Antibody variants against the arsenical resistance operon repressor

A glutamate at the end of a helix, directly after an arginine, marked the site examined on the arsenical resistance operon repressor. The binder was an antibody Fv. All structures and effects below came from computational prediction, and binding was never measured.

Target sequence: MADQLTPTTVFKCLADDNRVRMMLLIAREGELCVCELTCALNESQPKVSRHLAQLRTCGLLSDRRQGQWVYYRLHPDLPGWVHQVLTVVLESNGHWLSPDAKRLEEMGDRPERAAACCPVR

Starting Fv: VH: EVQLVESGGGLVQPGGSLRLSCAASGFSISLVPMNWVRQAPGKGLEWVSWISPSSRVIYYADSVKGRFTISRDNAKNSLSLQMNSLRDEDTAVYYCARNSIVLPGQLLDVWGQGTTVTVSS VL: DIQMTQSPSSVSASVGDRVTITCRASQGISSYLAWYQQKPGKAPKFLIYAASNLASGVPSRFSGSGSGTDFTLTISSLQPEDFATYYCLQGYDFRYTFGGGTKVEIK

Predicted starting complex, target first:
Amino acid sequence: MADQLTPTTVFKCLADDNRVRMMLLIAREGELCVCELTCALNESQPKVSRHLAQLRTCGLLSDRRQGQWVYYRLHPDLPGWVHQVLTVVLESNGHWLSPDAKRLEEMGDRPERAAACCPVR
Amino acid sequence: EVQLVESGGGLVQPGGSLRLSCAASGFSISLVPMNWVRQAPGKGLEWVSWISPSSRVIYYADSVKGRFTISRDNAKNSLSLQMNSLRDEDTAVYYCARNSIVLPGQLLDVWGQGTTVTVSS
Amino acid sequence: DIQMTQSPSSVSASVGDRVTITCRASQGISSYLAWYQQKPGKAPKFLIYAASNLASGVPSRFSGSGSGTDFTLTISSLQPEDFATYYCLQGYDFRYTFGGGTKVEIK
Repeated sequence: MADQLTPTTVFKCLADDNRVRMMLLIAREGELCVCELTCALNESQPKVSRHLAQLRTCGLLSDRRQGQWVYYRLHPDLPGWVHQVLTVVLESNGHWLSPDAKRLEEMGDRPERAAACCPVR
Repeated sequence: EVQLVESGGGLVQPGGSLRLSCAASGFSISLVPMNWVRQAPGKGLEWVSWISPSSRVIYYADSVKGRFTISRDNAKNSLSLQMNSLRDEDTAVYYCARNSIVLPGQLLDVWGQGTTVTVSS
Repeated sequence: DIQMTQSPSSVSASVGDRVTITCRASQGISSYLAWYQQKPGKAPKFLIYAASNLASGVPSRFSGSGSGTDFTLTISSLQPEDFATYYCLQGYDFRYTFGGGTKVEIK
């Protein structure tokens, strides 16, 4: 694990629209799976999975398994300043995240949502 | 000031219903997951339920699943717990608590003062 | 569900004593553990997050340690205001579970 999360490392990892949106959505929700993020961002699953791998590799996310689902959440060892950055961004940029948040809301509720992930395309 | 205030507690007969409310001030409830935690007289803390910011992810303790419904009204900045089919063992002080998105560990950082529910014949 | 076994259930101690409280998780929970202090008639107060980090304003005599399954809260020199009940909480899977609590009483 990268004990040395420097500001440069964090900001480099967050230098992408999708990765920031994913981080903010996960911070808001507590945890999200690939299916939920794919629907919220309106992006392909391979692209979302690649971004999740990048966020996990740089030490910003961790995952847990429950049955056949993998849920992503903020890494438990994240420094407090990273949490504060995410909080400030969330509080100040609600309009920017609103379309993604709305698509996520329209998916319905867990645990029922696990059966009602994004409509098959 | 960040604050949570519970209300709606009271005396009810077994099999009855009550609706608890939690009013939040000093922050937007829409940004954070919310919880109910209870404590029976002379006993320890027991987590009751968790709800995501969008209400799309909901978890319940096995002891209340099917009888209790957590909900939130983000426009009114409030959290609710509908309690049906109440039993003697549901007698407790009920606390509203929020998840921290500033601190790591997915923890409950702000609590209300609690509201008392008594279920007795 | 993840079970949290907290011990001891109570301890009698004097001002100045070192007090150690343990929590054991039924499975690995990494560092997703918090410690709370509760005084009679009050809501719990957050002391330690992510196993080992002090909350703002918590005296340095409180410390937490552990990772995985075994966790410890230590009060290095007990003060009169520390007589209370202490709980651990795991937040690994959002189906939260508290330890059974440890009542710290004056001897």

Binder residues are labelled HC (heavy chain) or LC (light chain) and numbered sequentially along each chain.

The first mutant changed LC Tyr32 to Glu in CDR-L1. The starting design had no reliable placement on the target, so the tyrosine's partners were unknown. The substitution was predicted to be harmful. The mutant could not be placed either, leaving no contacts to explain the result, and the starting design remained the running best.

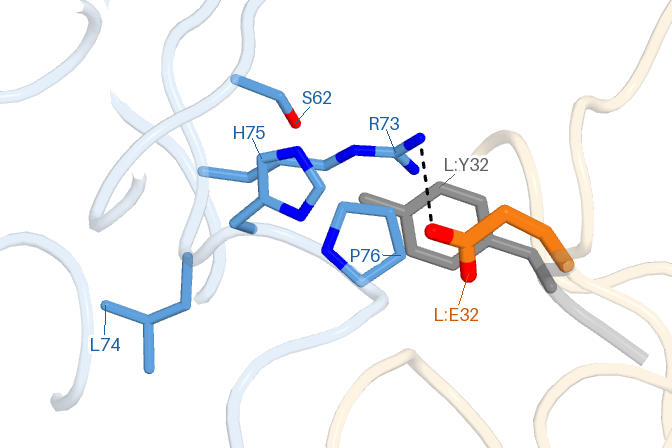
LC Tyr32 to Glu near target Ser62, Arg73 and Pro76, with the old side chain gray, the new one orange and target residues blue. These views use one predicted model apiece and draw its polar contacts as dashes; the description keeps to bonds found in a majority of the models.

The next mutant combined HC Ser30 to Thr in CDR-H1, HC Pro53 to Ala in CDR-H2 and LC Asn53 to Arg in CDR-L2. None of the old residues had assignable contacts. Together the substitutions were predicted to be helpful, and all three entered the running best. The Fv now had a defined pose, with HC Ala53 resting against target Arg28 and HC Thr30 grazing it. LC Arg53 lay against target Asp77 and hydrogen-bonded to the backbone of Asp77 and Leu78. Removing proline may have relaxed CDR-H2, and arginine may have supplied reach, but no substitution could be credited alone.

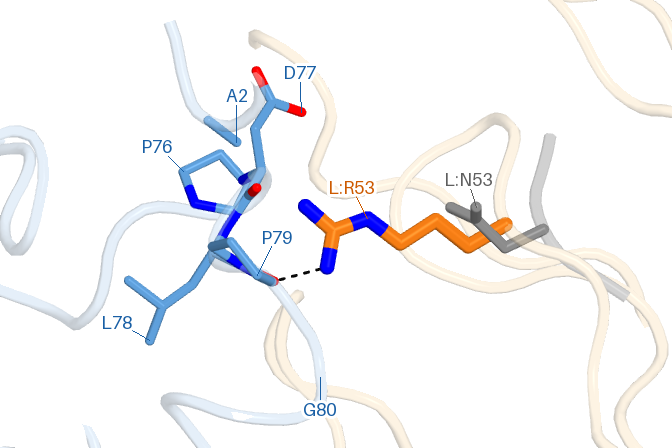
LC Asn53 to Arg beside target Pro76, Asp77 and Leu78.

HC Ser52 to Tyr, LC Ser31 to Phe and LC Phe94 to Tyr were then made together. HC Ser52 had hydrogen-bonded to target Glu29, LC Ser31 had touched target Pro76, and LC Phe94 had covered target Gly30 and Glu31. This set was predicted to be severely damaging and was dropped. The pose became uncertain. Aromatic rings in place of small serines may have crowded the interface, though the individual effects were not separable.

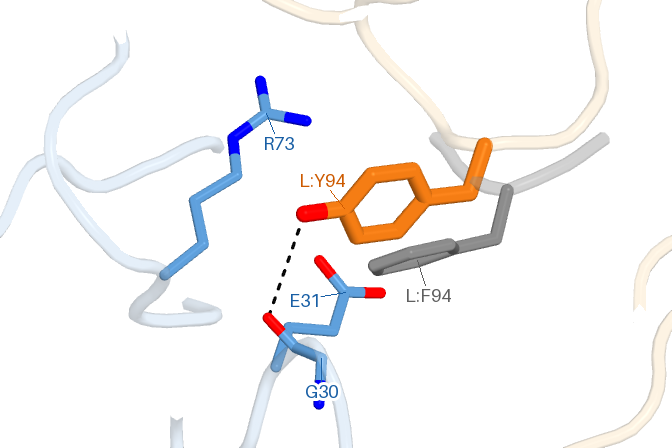
LC Phe94 to Tyr with target Gly30, Glu31 and Arg73.

Another mutant joined HC Val102 to Gln and HC Pro104 to Gln, both in CDR-H3, with LC Tyr32 to Glu. The valine had contacted target Gln84 and made a backbone hydrogen bond to His83, while the proline sat against target Leu78. The tyrosine had hydrogen-bonded to target Ser62, Arg73 and the Leu74 backbone, and leaned on Arg73 and Pro76. The combination was predicted to be harmful. No dependable pose remained. The glutamate had already fared poorly alone, so the cost of the polar glutamines was unclear.

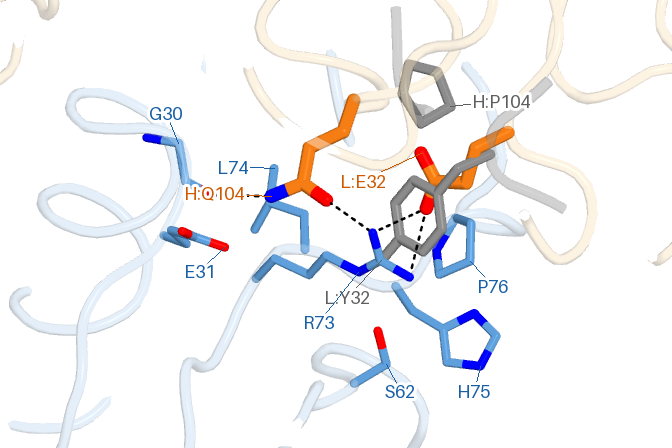
LC Tyr32 to Glu and HC Pro104 to Gln among target Glu31, Ser62, Arg73 and Pro76.

LC Tyr32 to Lys replaced the same ring, with its hydrogen bonds to target Ser62, Arg73 and Leu74. Lysine was predicted to be damaging, and the Fv again lacked a settled position. Since both charges had done worse than tyrosine, loss of the ring and hydroxyl seemed a better explanation than repulsion from target Arg73 alone.

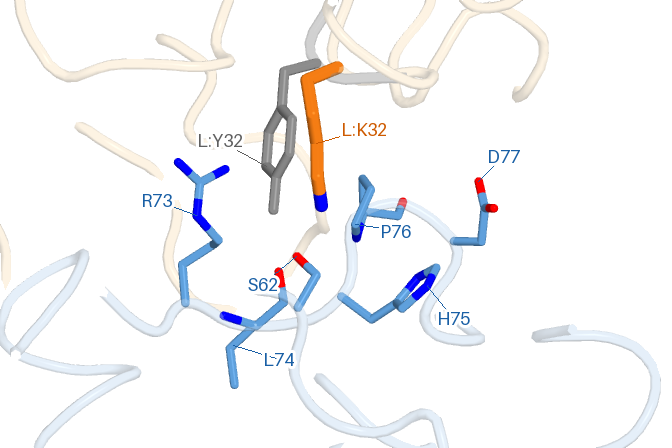
LC Tyr32 to Lys, overlaid on the earlier design's pose, with target Ser62, Arg73 and Pro76.

HC Ile101 to Asp altered a CDR-H3 residue that had rested on target Thr87 and made backbone hydrogen bonds to His83 and Thr87. It was predicted to be harmful. The mutant gave no trustworthy contacts to inspect. A carboxylate is costly to remove from water, which plausibly made it a poor replacement for a hydrophobic side chain against this helix.

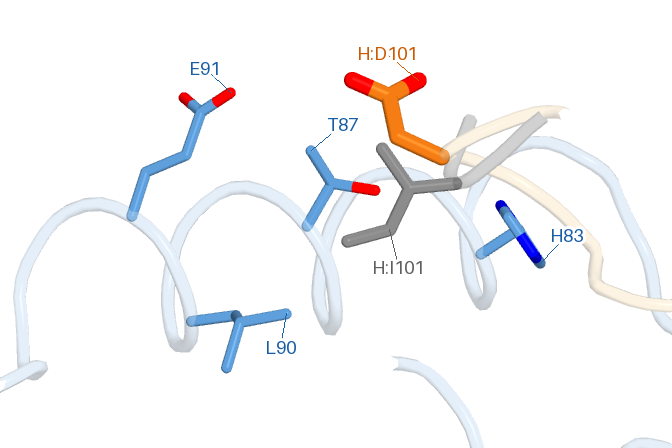
HC Ile101 to Asp, overlaid on the earlier design's pose, with target His83, Thr87, Leu90 and Glu91.

LC Tyr32 to Trp exchanged the ring lying on target Arg73 and Pro76 for another aromatic group. The exchange was predicted to be damaging, and the complex lost its defined arrangement. Aromatic character was apparently insufficient. Taken with glutamate and lysine, the result suggested that this spot suited tyrosine's particular size and hydroxyl.

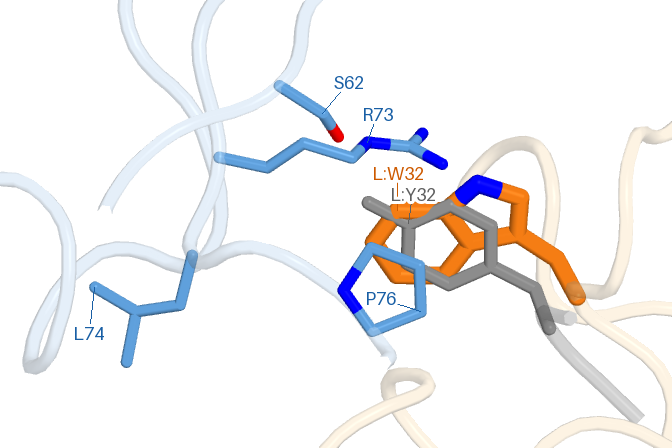
LC Tyr32 to Trp with target Ser62, Arg73, Leu74 and Pro76.

HC Arg56 to Asp reversed a charge in CDR-H2. The arginine had formed a salt bridge with target Glu36, touched Leu104 and Met107, and hydrogen-bonded to the Gly108 backbone, while sitting near the like charge of target Arg110. The reversal was predicted to be tolerated, with no real gain, and was not kept. The aspartate formed a salt bridge with target Arg113 and a backbone hydrogen bond with Arg110, but approached acidic Glu29. Hydrogen bonds from HC Ser52, HC Leu103 and LC Tyr32 to target Glu29, His83 and Arg73, respectively, disappeared. Gains and losses probably cancelled.

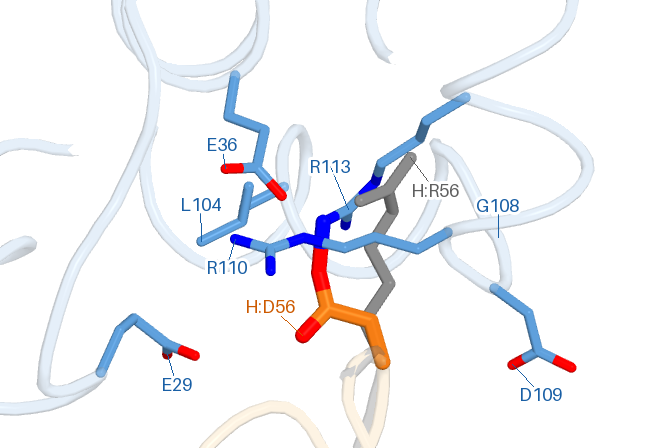
HC Arg56 to Asp with target Glu29, Glu36, Arg110 and Arg113.

Next door, HC Val57 to Arg replaced a side chain that had leaned on target Arg110. This was predicted to be highly advantageous, and the mutant became the running best. The arginine formed a salt bridge with target Glu36, hydrogen-bonded to the Glu31 backbone and lay against Tyr71. Its length and positive charge likely let it reach acidic and polar groups unavailable to valine, outweighing a lost backbone hydrogen bond from HC Leu103 to target His83.

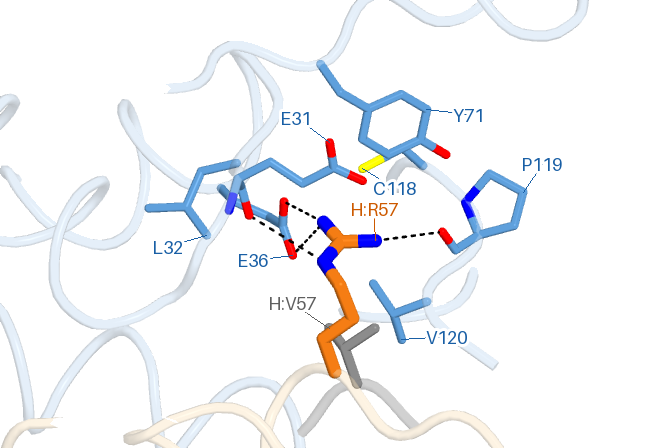
HC Val57 to Arg with target Glu31, Glu36 and Tyr71.

HC Ser54 to Asn changed a residue that had hydrogen-bonded to target Glu29 through both backbone and side chain and had touched Glu105. Asparagine was predicted to be very harmful. The backbone bond survived, but the side-chain bond vanished, as did that from HC Ser52 to the same glutamate. New contacts from HC Ala53 to target Glu29 and HC Pro104 to target Pro76 evidently did not compensate. The longer amide probably could not reproduce the hydroxyl's geometry.

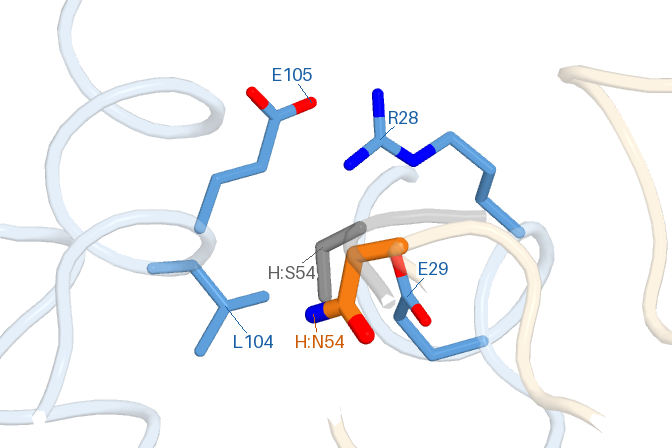
HC Ser54 to Asn with target Arg28, Glu29 and Glu105.

In CDR-H1, HC Leu31 to Trp enlarged a side chain that had nestled against target Leu90 and Glu91. The prediction was that this would be strongly damaging. Tryptophan retained those partners and added target Arg28 and Gly94, so the contacts did not explain the decline.

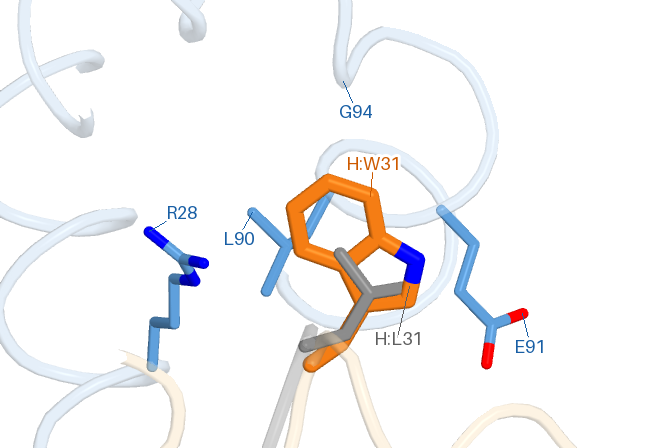
HC Leu31 to Trp with target Arg28, Leu90, Glu91 and Gly94.

HC Ser52 to Asp swapped out a hydroxyl that had hydrogen-bonded to target Glu29. It was predicted to be very harmful. The new carboxylate sat close to that glutamate, and HC Arg57 moved its salt bridge from target Glu36 to Glu31. Repulsion between the acids likely disturbed the surrounding loop.

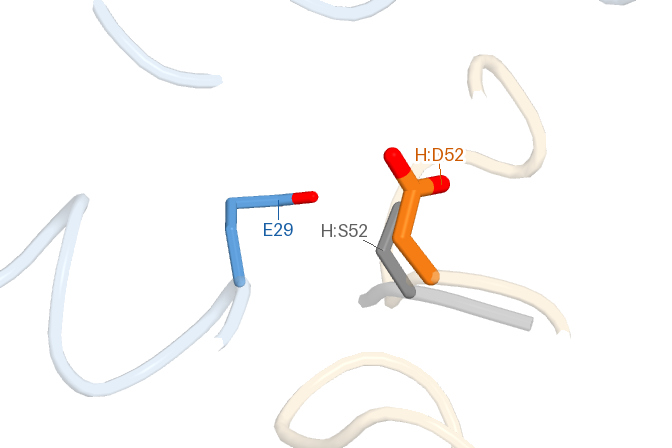
HC Ser52 to Asp beside target Glu29.

LC Ser31 to Leu involved a residue that only brushed target Pro76 and Asp77 in the running best. Leucine was predicted to be harmless but offered no clear benefit, so serine stayed. The leucine rested on target Asp77, and LC Arg53 gained a salt bridge to that aspartate. This lightly engaged position seemed to have spare room.

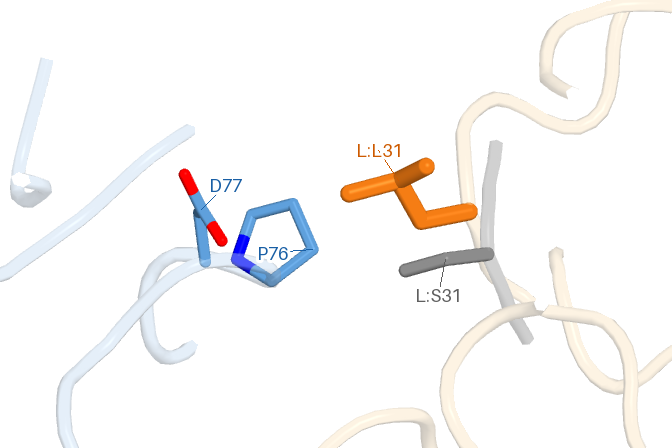
LC Ser31 to Leu with target Pro76 and Asp77.

HC Val32 to Gly removed a CDR-H1 side chain in marginal contact with target Arg28. The removal was predicted to be helpful and was carried into the running best. Glycine still only skimmed that arginine, but HC Tyr59 gained a hydrogen bond to target Glu31, and the HC Leu103 backbone regained its bond to target His83. The benefit was probably indirect, with less bulk or more backbone freedom letting neighbouring loops settle.

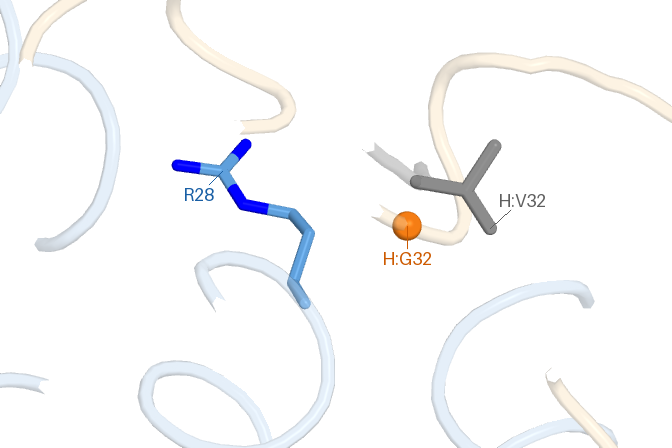
HC Val32 to Gly near target Arg28.

HC Ser52 to Met replaced the serine that both touched and hydrogen-bonded to target Glu29. Methionine was predicted to be tolerated, leaving the running best unchanged. It lay against target Glu29 and Leu32. HC Thr30 and HC Ala53 gained backbone hydrogen bonds to target Arg28 and Glu29, respectively, and HC Arg57 gained a salt bridge to target Glu31, while CDR-H3 lost contacts with target His83 and Leu78. A flexible, neutral side chain could apparently trade the hydroxyl's bond for other interactions.

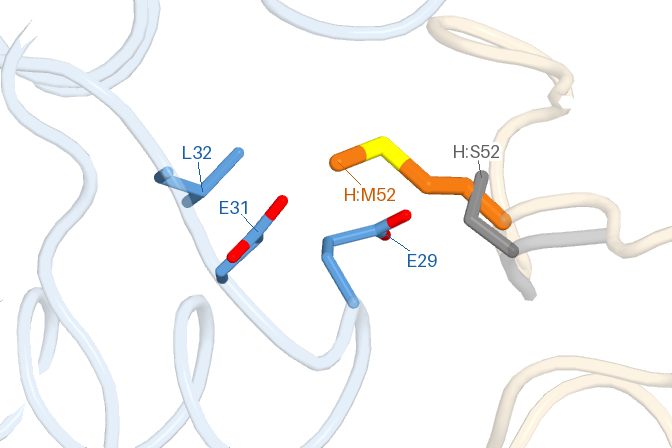
HC Ser52 to Met with target Glu29, Glu31 and Leu32.

HC Ser52 to Gly, HC Arg57 to Lys and LC Phe94 to Tyr came as a set. On the target, the serine had engaged Glu29, the arginine Glu31, Glu36 and Tyr71, and the phenylalanine Gly30 and Glu31. The mutant was predicted to be severely damaging. Glycine made no lasting contact. Lysine kept the bonds to target Glu31 and Glu36 but lay against Arg110 instead of Tyr71. Tyrosine added a hydrogen bond to the target Gly30 backbone, while HC Tyr59 lost its bond to target Glu31. A looser CDR-H2 fit was plausible, but no substitution was isolated.

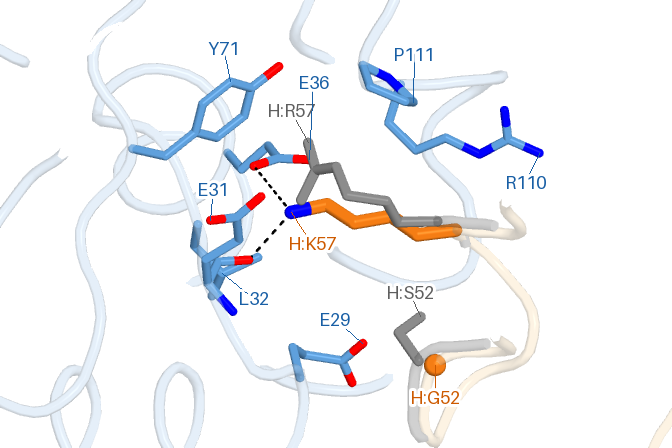
HC Arg57 to Lys and HC Ser52 to Gly with target Glu29, Glu36, Tyr71 and Arg110.

HC Ser54 to Lys changed the other serine bonded to target Glu29, which also touched Glu105. Lysine here was predicted to be highly harmful. It still reached target Glu105 but pressed against positively charged Arg28, and both HC positions 52 and 54 lost their hydrogen bonds to target Glu29. Repulsion may have contributed, although the similar result with neutral asparagine pointed to loss of the compact hydroxyl side chain as the shared cause.

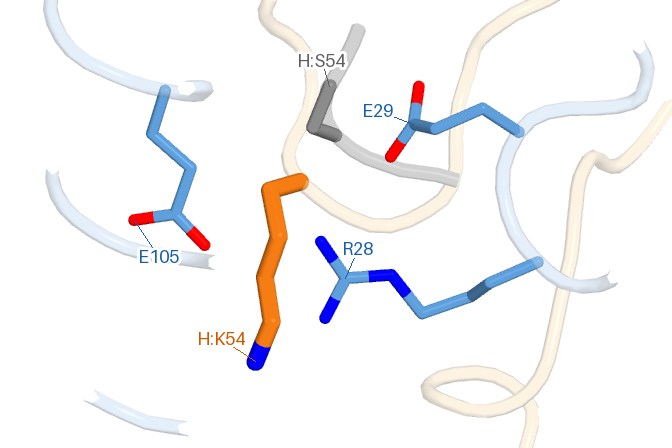
HC Ser54 to Lys with target Arg28, Glu29 and Glu105.

The best design overall carried HC Ser30 to Thr, HC Val32 to Gly, HC Pro53 to Ala, HC Val57 to Arg and LC Asn53 to Arg. It was predicted to be far better than the start, with a confidently modelled interface.

Final Fv: VH: EVQLVESGGGLVQPGGSLRLSCAASGFSITLGPMNWVRQAPGKGLEWVSWISASSRRIYYADSVKGRFTISRDNAKNSLSLQMNSLRDEDTAVYYCARNSIVLPGQLLDVWGQGTTVTVSS VL: DIQMTQSPSSVSASVGDRVTITCRASQGISSYLAWYQQKPGKAPKFLIYAASRLASGVPSRFSGSGSGTDFTLTISSLQPEDFATYYCLQGYDFRYTFGGGTKVEIK

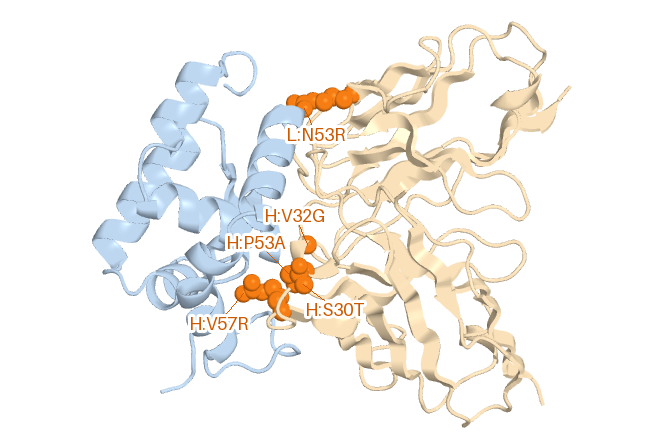
The whole final complex, with the target pale blue, the binder pale orange and side chains that differ from the start as orange spheres.

The predictions favored a CDR-H2 matched to the target's acidic Glu29, Glu31 and Glu36. That meant serine at HC 54, neutral serine or methionine at HC 52, and arginine at HC 57, supported by hydrogen bonds from HC Tyr59. In CDR-H1 they favored leucine at HC 31 against target Leu90 and Glu91, with glycine beside it. Nonpolar CDR-H3 residues, including HC Ile101, lay along target Leu78, Gln84 and Thr87. The preferred light chain kept LC Tyr32 against target Ser62, Arg73 and Pro76. LC Arg53 at the target Asp77 loop was favored as part of a set with HC Thr30 and HC Ala53, while HC 56 and LC 31 each accepted a quite different residue.

The predictions argued against acids at HC 52 or HC 101, longer side chains at HC 54, tryptophan at HC 31, and charged or bulkier replacements for LC Tyr32. Even on this acidic site, added positive charge depended on placement: it was favored where it reached target Glu36 and disfavored where it displaced a serine beside target Arg28.